How does a protein grip a surface where greasy and charged side chains sit side by side? It has to cover the hydrocarbon without stranding the polar groups, which give up water when a partner arrives. That is the problem posed by this site on a helix-turn-helix domain-containing protein from Levilactobacillus, and our binder is a nanobody. All the structures and binding effects here are computed, and none has been measured.

The target: MELAEIIGENLRVLMAVKQVTVSKVHQETNISRSTLATIKSGEFKMIQTRILETLANYFEVTVSQLVTPFKEEK

The starting nanobody: QVQLVESGGGLVQAGGSLKVSCAASGRTFSKYSMAWFRQAPGKEREFVSGITYEGSIDYADSVKGRFTISRDNTKNTVSLQMDSLKPEDTAVYYCAARFLGNGPLDKERKYDYWGQGTQVTVSS

Here is the predicted structure of the unmutated complex.
């Protein structure tokens, strides 16, 4: 799985676990809704390190955790 | 989404022992840090013990040496063995879960999922 796909899946998992919407994350972090949607999609080629750090801090995980798959398969 | 159900509460005499358990439904239990909190009548809910998804353990000072937390990732359970019980341990005991997480286990607001609680009553 490519890194962008891992980050996208992990963001989707964290949002589900924390029960937050794109709008709520935008409101709390000031990351644009379009940027969040792009990251959630897992189909991006570049992400600023500041955005990774902001998401990690907001979700109370490390950047290392964000870039390592969370989900166990059935 | 994780659902948590506590069991094992009851009435016990001071000096006795009791084990409370928390069953978690859902997948990925092994990725959750778990904790026990308790609330006595008229008091704020307080941290009792926690165990991270990696197995690191913490206890409130008031229960160290008397309580033992453990987890079983194959049965999706976390348990709290309570020995040398005192009337001050009387409370509703709540199981709580959070996905991964950094930092201390004792921050109530960091837990996303909570059980309904189980009553533990220690008579003098």
């Amino acid at each position: 799985m490519e890194l962008a796909e891992i980050i996208g899946e992990n963001l989707r998992v964290l949002m589900a676990v924390k029960q937050v919407t794109v709008s709520k994350v935008h409101q709390e972090t000031n990351i644009s809704r379009s940027t969040l949607a792009t990251i959630k999609s897992g189909e991006f080629k570049m992400i600023q390190t500041r955005i990774l750090e902001t998401l990690a801090n907001y979700f109370e995980v490390t950047v290392s955790q964000l870039v390592t798959p969370f989900k166990e398969e059935k | 989404q994780v659902q948590l159900v506590e069991s094992g509460g009851g009435l016990v005499q001071a000096g006795g022992s009791l084990k409370v358990s928390c069953a978690a439904s859902g997948r990925t239990f092994s990725k959750y840090s778990m904790a026990w909190f308790r609330q006595a009548p008229g008091k704020e809910r307080e941290f009792v013990s926690g165990i991270t998804y990696e197995g690191s353990i913490d206890y409130a000072d008031s229960v160290k040496g008397r309580f033992t937390i453990s987890r079983d990732n194959t049965k999706n359970t976390v348990s709290l063995q309570m020995d040398s019980l005192k009337p001050e341990d009387t409370a509703v005991y709540y199981c709580a879960a959070r996905f991964l997480g950094n930092g201390p286990l004792d921050k109530e607001r960091k837990y996303d999922y909570w059980g309904q609680g189980t009553q533990v009553t220690v008579s003098s």

We number residues sequentially along each chain, without an antibody scheme. Each variant is built on, and compared with, the best design so far, which we call the parent sequence. At the outset, the nanobody has no reliable modelled position on the target.

## Phe99→Ile

We begin in CDR3, where Phe99→Ile comes out behind in the prediction. An aromatic ring gives way to a smaller, branched side chain, but neither version docks convincingly, so we have no contacts to explain it.

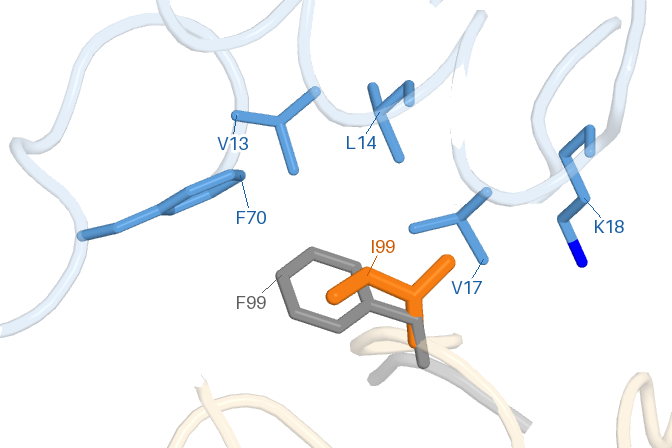
Phe99→Ile near target Val13, Leu14, Val17, Lys18 and Phe70, with the old side chain gray, the new one orange and target residues blue. In every panel, a dashed line is a polar contact in that particular model; the text follows the consensus of the predictions, so the two can differ.

## Thr28→Leu

In CDR1, Thr28→Leu is predicted to strengthen binding. A credible complex now appears, with the leucine against target Lys71. Lysine has a long hydrocarbon stem, which plausibly suits leucine better than a short, polar threonine. We carry Leu28 forward.

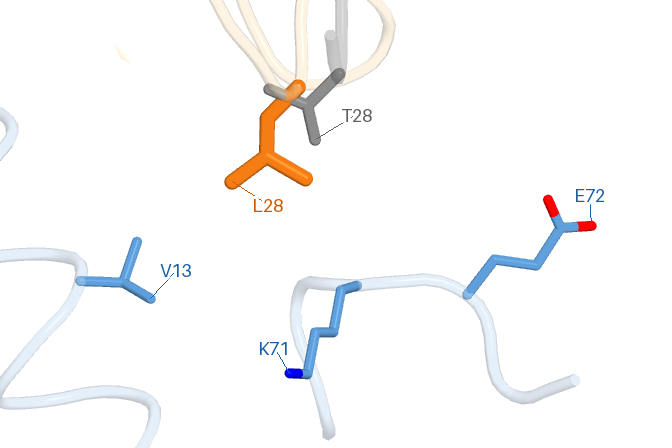
Thr28→Leu with target Val13, Lys71 and Glu72.

## Phe99→Ile alongside Leu28

With Phe99→Ile on this new parent, computed binding drops sharply. The phenylalanine lies across target Val13, Leu14, Val17 and Phe70, a hydrophobic patch, whereas the isoleucine variant finds no dependable placement. At this stage, the complex seems to need the ring's reach.

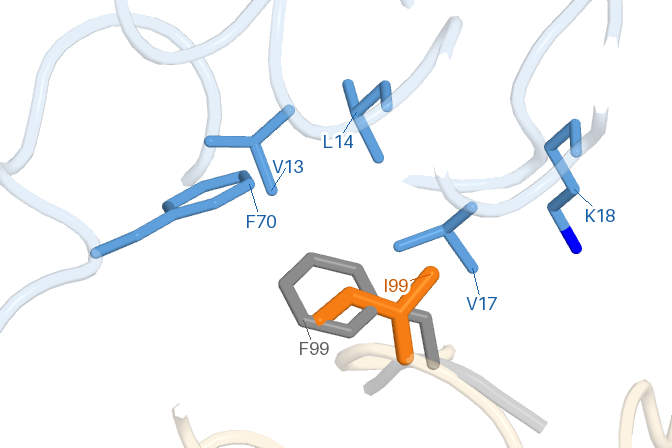
Phe99→Ile with target Val13, Leu14, Val17, Lys18 and Phe70.

## Lys31→Asn

Back in CDR1, Lys31→Asn outperforms the parent in silico. The lysine only grazes target Phe70, while the asparagine rests against Lys71 and hydrogen-bonds to its backbone. The backbones of binder Phe29 and Ser30 also bond to target Glu73, although binder Leu100 and Lys110 lose some packing. A short amide probably lets the loop settle closer, and we keep it.

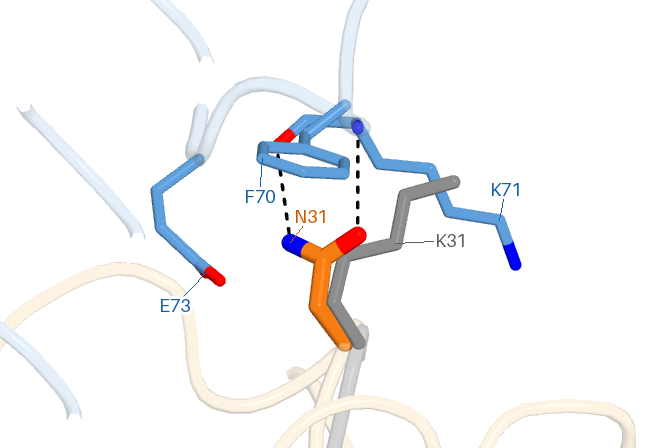
Lys31→Asn with target Phe70, Lys71 and Glu73.

## Asn31→Gln + Tyr53→Ala

Asn31→Gln + Tyr53→Ala, spanning CDR1 and CDR2, falls far behind in the prediction. The parent's asparagine bonds to the target's Lys71 backbone and its tyrosine to Gln65, but the variant has no trustworthy docking. One amide is lengthened and a phenol removed, and we cannot divide the blame.

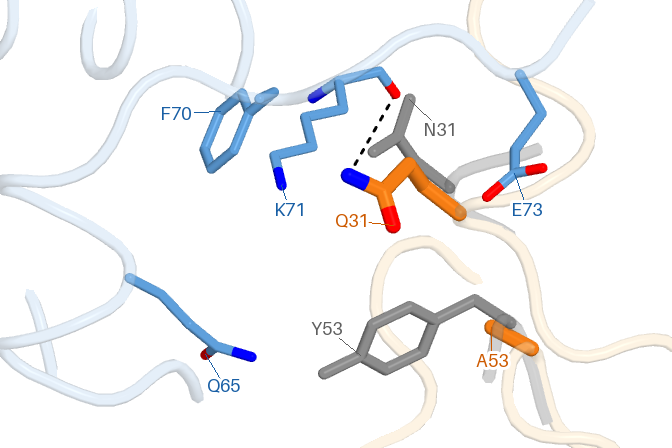
Asn31→Gln + Tyr53→Ala with target Gln65, Phe70, Lys71 and Glu73.

## Tyr53→Arg + Leu100→Phe

Tyr53→Arg + Leu100→Phe is predicted to weaken binding. In CDR3, the phenylalanine keeps leucine's contacts with target Val61 and Gln65 and adds Phe70. The arginine merely brushes Gln65, however, and both binder Tyr53's and Asn102's hydrogen bonds to it are gone. Those losses may outweigh the added packing, though neither substitution is isolated.

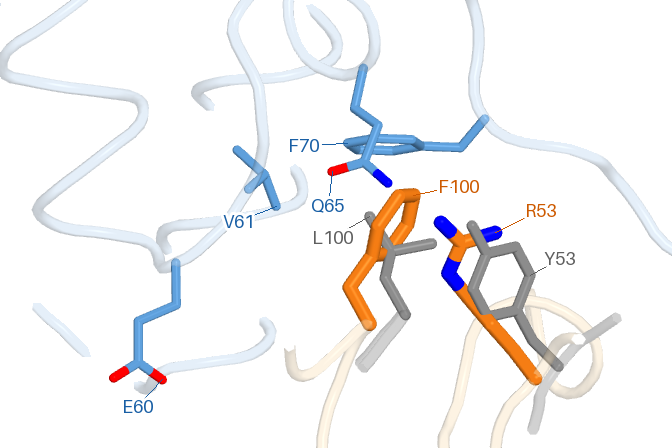
Tyr53→Arg + Leu100→Phe with target Glu60, Val61, Gln65 and Phe70.

## Leu100→Tyr

Leu100→Tyr leaves computed binding essentially level. This ring also adds target Phe70 to Val61 and Gln65, but binder Asn31 stops packing against target Lys71, and binder Phe99 leaves Val13. The gain and losses may cancel, and leucine stays.

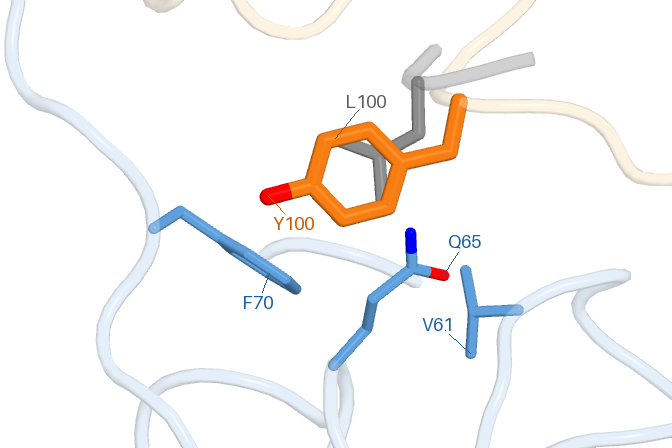
Leu100→Tyr with target Val61, Gln65 and Phe70.

## Phe99→Leu

Phe99→Leu comes out about even in the prediction. Leucine retains target Leu14, Val17 and Phe70 but misses Val13. Binder Leu28, Asn31 and Leu100 close in on Phe70, while Asn102 loses its bond to target Gln65. An aromatic ring is apparently dispensable here when neighbors compensate, but the parent stands.

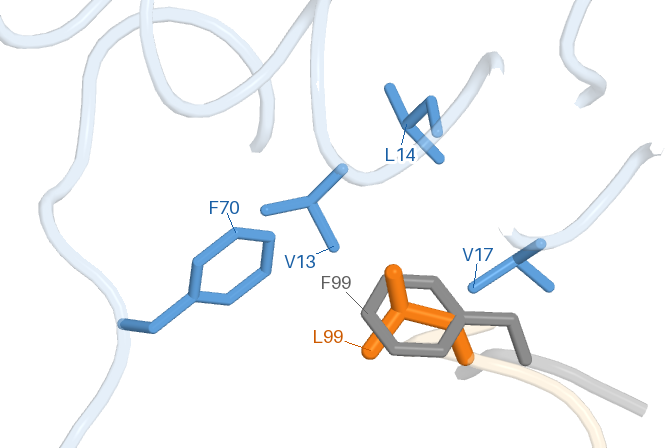
Phe99→Leu with target Val13, Leu14, Val17 and Phe70.

## Leu100→His

Leu100→His underperforms in silico. Histidine keeps leucine's contacts, reaches target Phe70 and hydrogen-bonds to Gln65. Yet binder Asn102 loses its own bond to Gln65, and packing on target Lys71 and Lys18 is reduced. The new bond may simply replace an old one, at the cost of putting a polar ring in greasy surroundings.

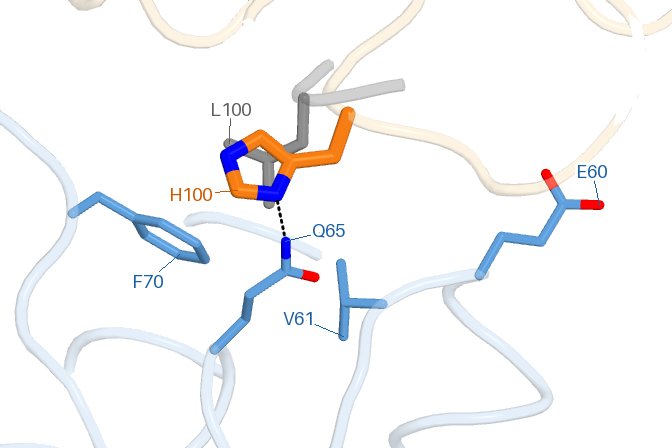
Leu100→His with target Glu60, Val61, Gln65 and Phe70.

## Arg98→Ile

Computed binding goes up with Arg98→Ile in CDR3. The arginine has no persistent target contact, and isoleucine only skims target Lys18. Several interactions actually disappear, including binder Lys110's salt bridge to target Glu60, so the contacts do not explain the gain. Removing a positive charge near Lys18 might help. Ile98 joins the parent sequence.

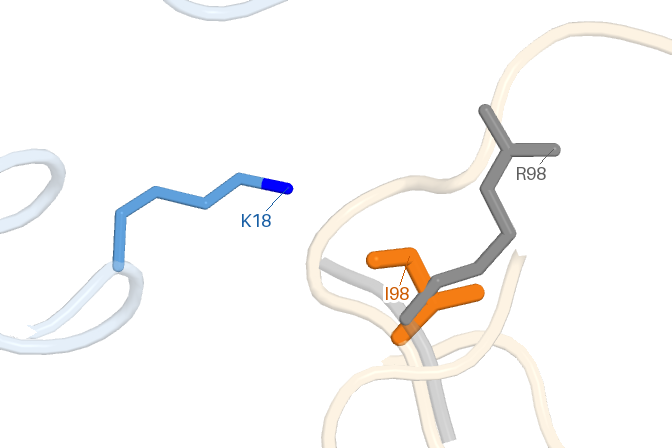
Arg98→Ile with target Lys18.

## Gly26→Pro

Gly26→Pro, in CDR1, comes out behind in the prediction. Neither residue engages the target steadily, but binder Gln1 loses its hydrogen bond and packing with target Gln19. Proline restricts a backbone that glycine leaves flexible, so the effect may be indirect.

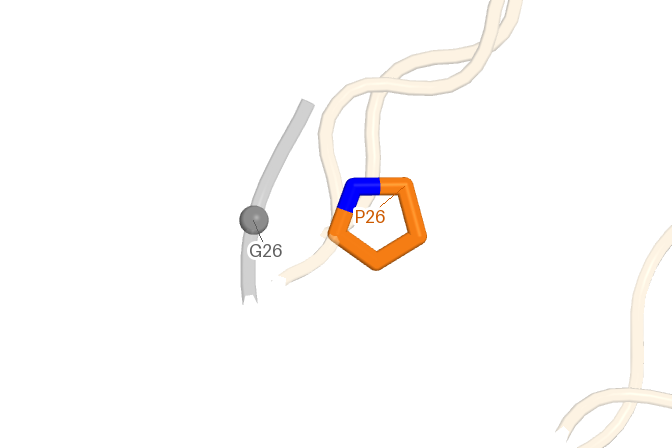
Gly26→Pro, with no target residue close enough to draw.

## Phe99→Ile + Gly103→Thr

Two CDR3 substitutions, Phe99→Ile + Gly103→Thr, are together predicted to strengthen binding. Isoleucine covers just Val17 and Phe70 of the target's patch, and position 103 makes no lasting contact before or after.

The gains lie elsewhere. Binder Leu100's backbone bonds to target Gln65, binder Arg109 forms a salt bridge with Glu60, and binder Asp112 packs against Val17. In exchange, binder Gln1 lets go of Gln19, and binder Tyr113 loses its bond to the Val17 backbone. The loop seems to have reseated, and both substitutions go forward.

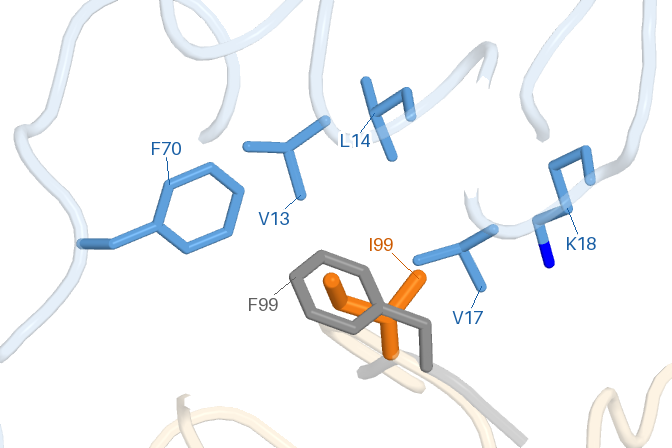
Phe99→Ile with target Val13, Leu14, Val17, Lys18 and Phe70.

## Ile99→Phe

Ile99→Phe, with Thr103 left in place, underperforms badly in silico. The ring regains target Val13 and Leu14, and binder Tyr113 recovers its bond. But the salt bridge from binder Arg109 is lost, along with packing from binder Asn31 onto Phe70 and Asp112 onto Val17.

So isoleucine matters in this parent, although it fares poorly in earlier ones. Its smaller size may let the neighbors approach, an advantage that appears to depend on the intervening substitutions.

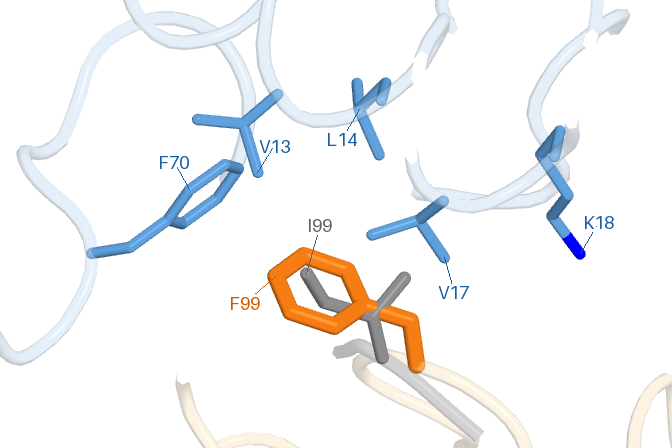
Ile99→Phe with target Val13, Leu14, Val17, Lys18 and Phe70.

## Asn31→Met + Tyr113→Phe

Computed binding plunges with Asn31→Met + Tyr113→Phe. In the parent, the asparagine touches target Phe70 and Lys71 and bonds to the latter's backbone, while the CDR3 tyrosine leans on Val17. The variant cannot be placed with confidence. Both substitutions remove polar groups, and either could be responsible.

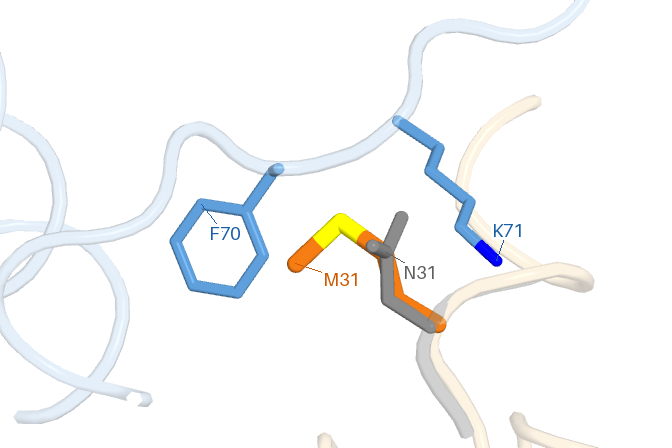
Asn31→Met overlaid on the parent's pose, with target Phe70 and Lys71.

## Asp112→Glu

Asp112→Glu, in CDR3, is predicted to weaken binding greatly. Aspartate fits against target Val17 and Lys18 and forms a salt bridge with the lysine, whereas glutamate yields no convincing complex. The charge is unchanged, so the extra methylene probably spoils the geometry.

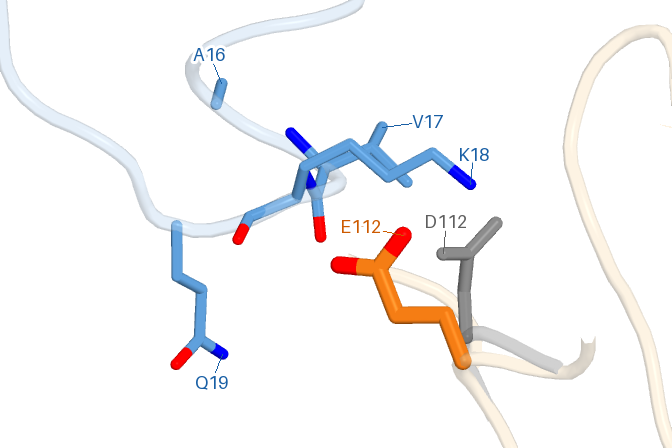
Asp112→Glu overlaid on the parent's pose, with target Ala16, Val17, Lys18 and Gln19.

## Tyr53→Phe

In CDR2, Tyr53→Phe lands well behind in the prediction. Without the hydroxyl, the hydrogen bond to target Gln65 becomes a glancing contact, and binder Leu100's backbone bond to Gln65 goes too. That hydroxyl appears to support a small network, consistent with the losses in both earlier variants lacking Tyr53.

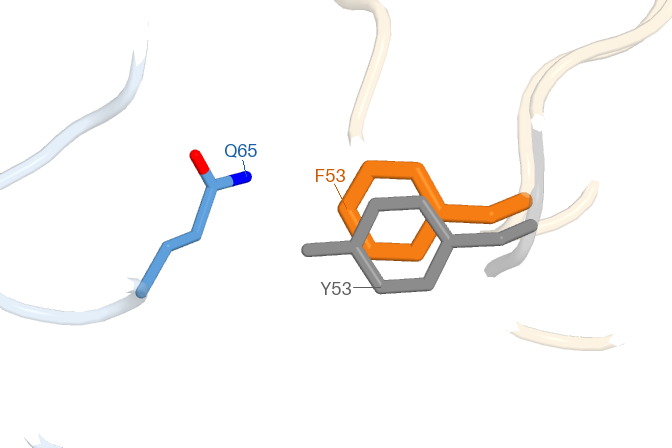
Tyr53→Phe with target Gln65.

## Phe29→Lys

With Phe29→Lys in CDR1, computed binding goes down steeply. Phenylalanine scarcely meets target Glu73, yet the lysine variant has no reliable placement, despite offering the opposite charge to that glutamate. So faint a contact explains little, and the ring may instead support the binder's own loop.

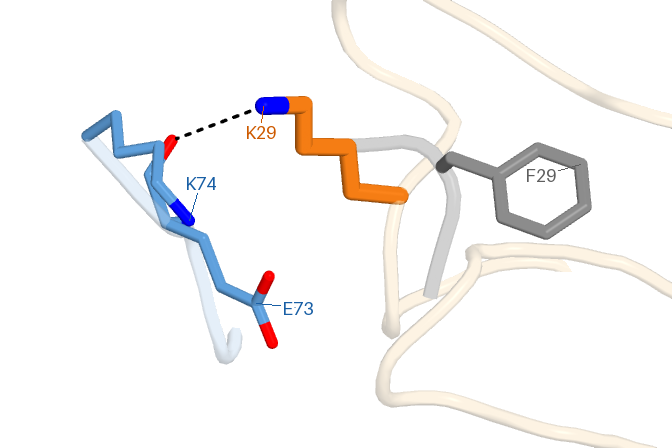
Phe29→Lys with target Glu73 and Lys74.

## What this target wants

The best design overall carries Thr28→Leu + Lys31→Asn + Arg98→Ile + Phe99→Ile + Gly103→Thr. It comes out far ahead of the start in the prediction, with a confidently modelled interface.

Its sequence: QVQLVESGGGLVQAGGSLKVSCAASGRLFSNYSMAWFRQAPGKEREFVSGITYEGSIDYADSVKGRFTISRDNTKNTVSLQMDSLKPEDTAVYYCAAIILGNTPLDKERKYDYWGQGTQVTVSS

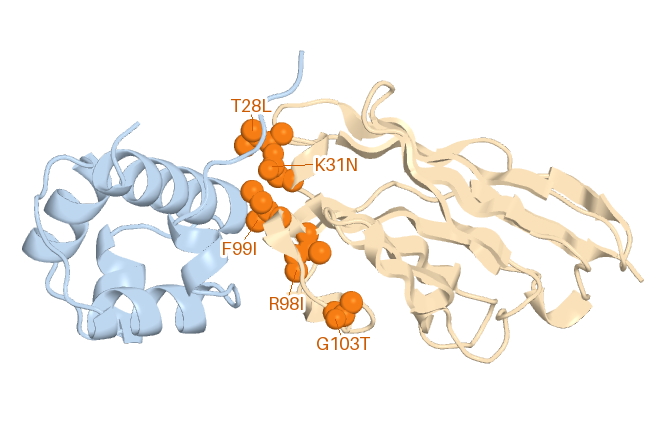
The final complex, with the target pale blue, the binder pale orange and side chains that differ from the start as orange spheres.

The predictions favor hydrophobic coverage shared among several binder residues. Leu28 ends up on target Val13 and Phe70, Ile99 on Val17 and Phe70, Leu100 on Val61, Gln65 and Phe70, and Tyr113 on Val17. The preferred size at 99 depends on the surrounding sequence, and rings at 100 bring no predicted gain.

Around this patch, they favor precisely placed polar groups. The binder's short Asn31 amide meets the target's Lys71 backbone. Binder Tyr53's hydroxyl, Asn102 and the Leu100 backbone converge on target Gln65. Binder Arg109 pairs with target Glu60, and binder Asp112 with Lys18. Isoleucine is preferred to arginine at 98, and Thr103 is retained without evidence that it helps alone.

They argue against removing Tyr53's hydroxyl, lengthening Asp112, or placing histidine at 100, proline at 26 or lysine at 29. Above all, they favor side chains that fit with their neighbors, even when a larger one would touch more of the target.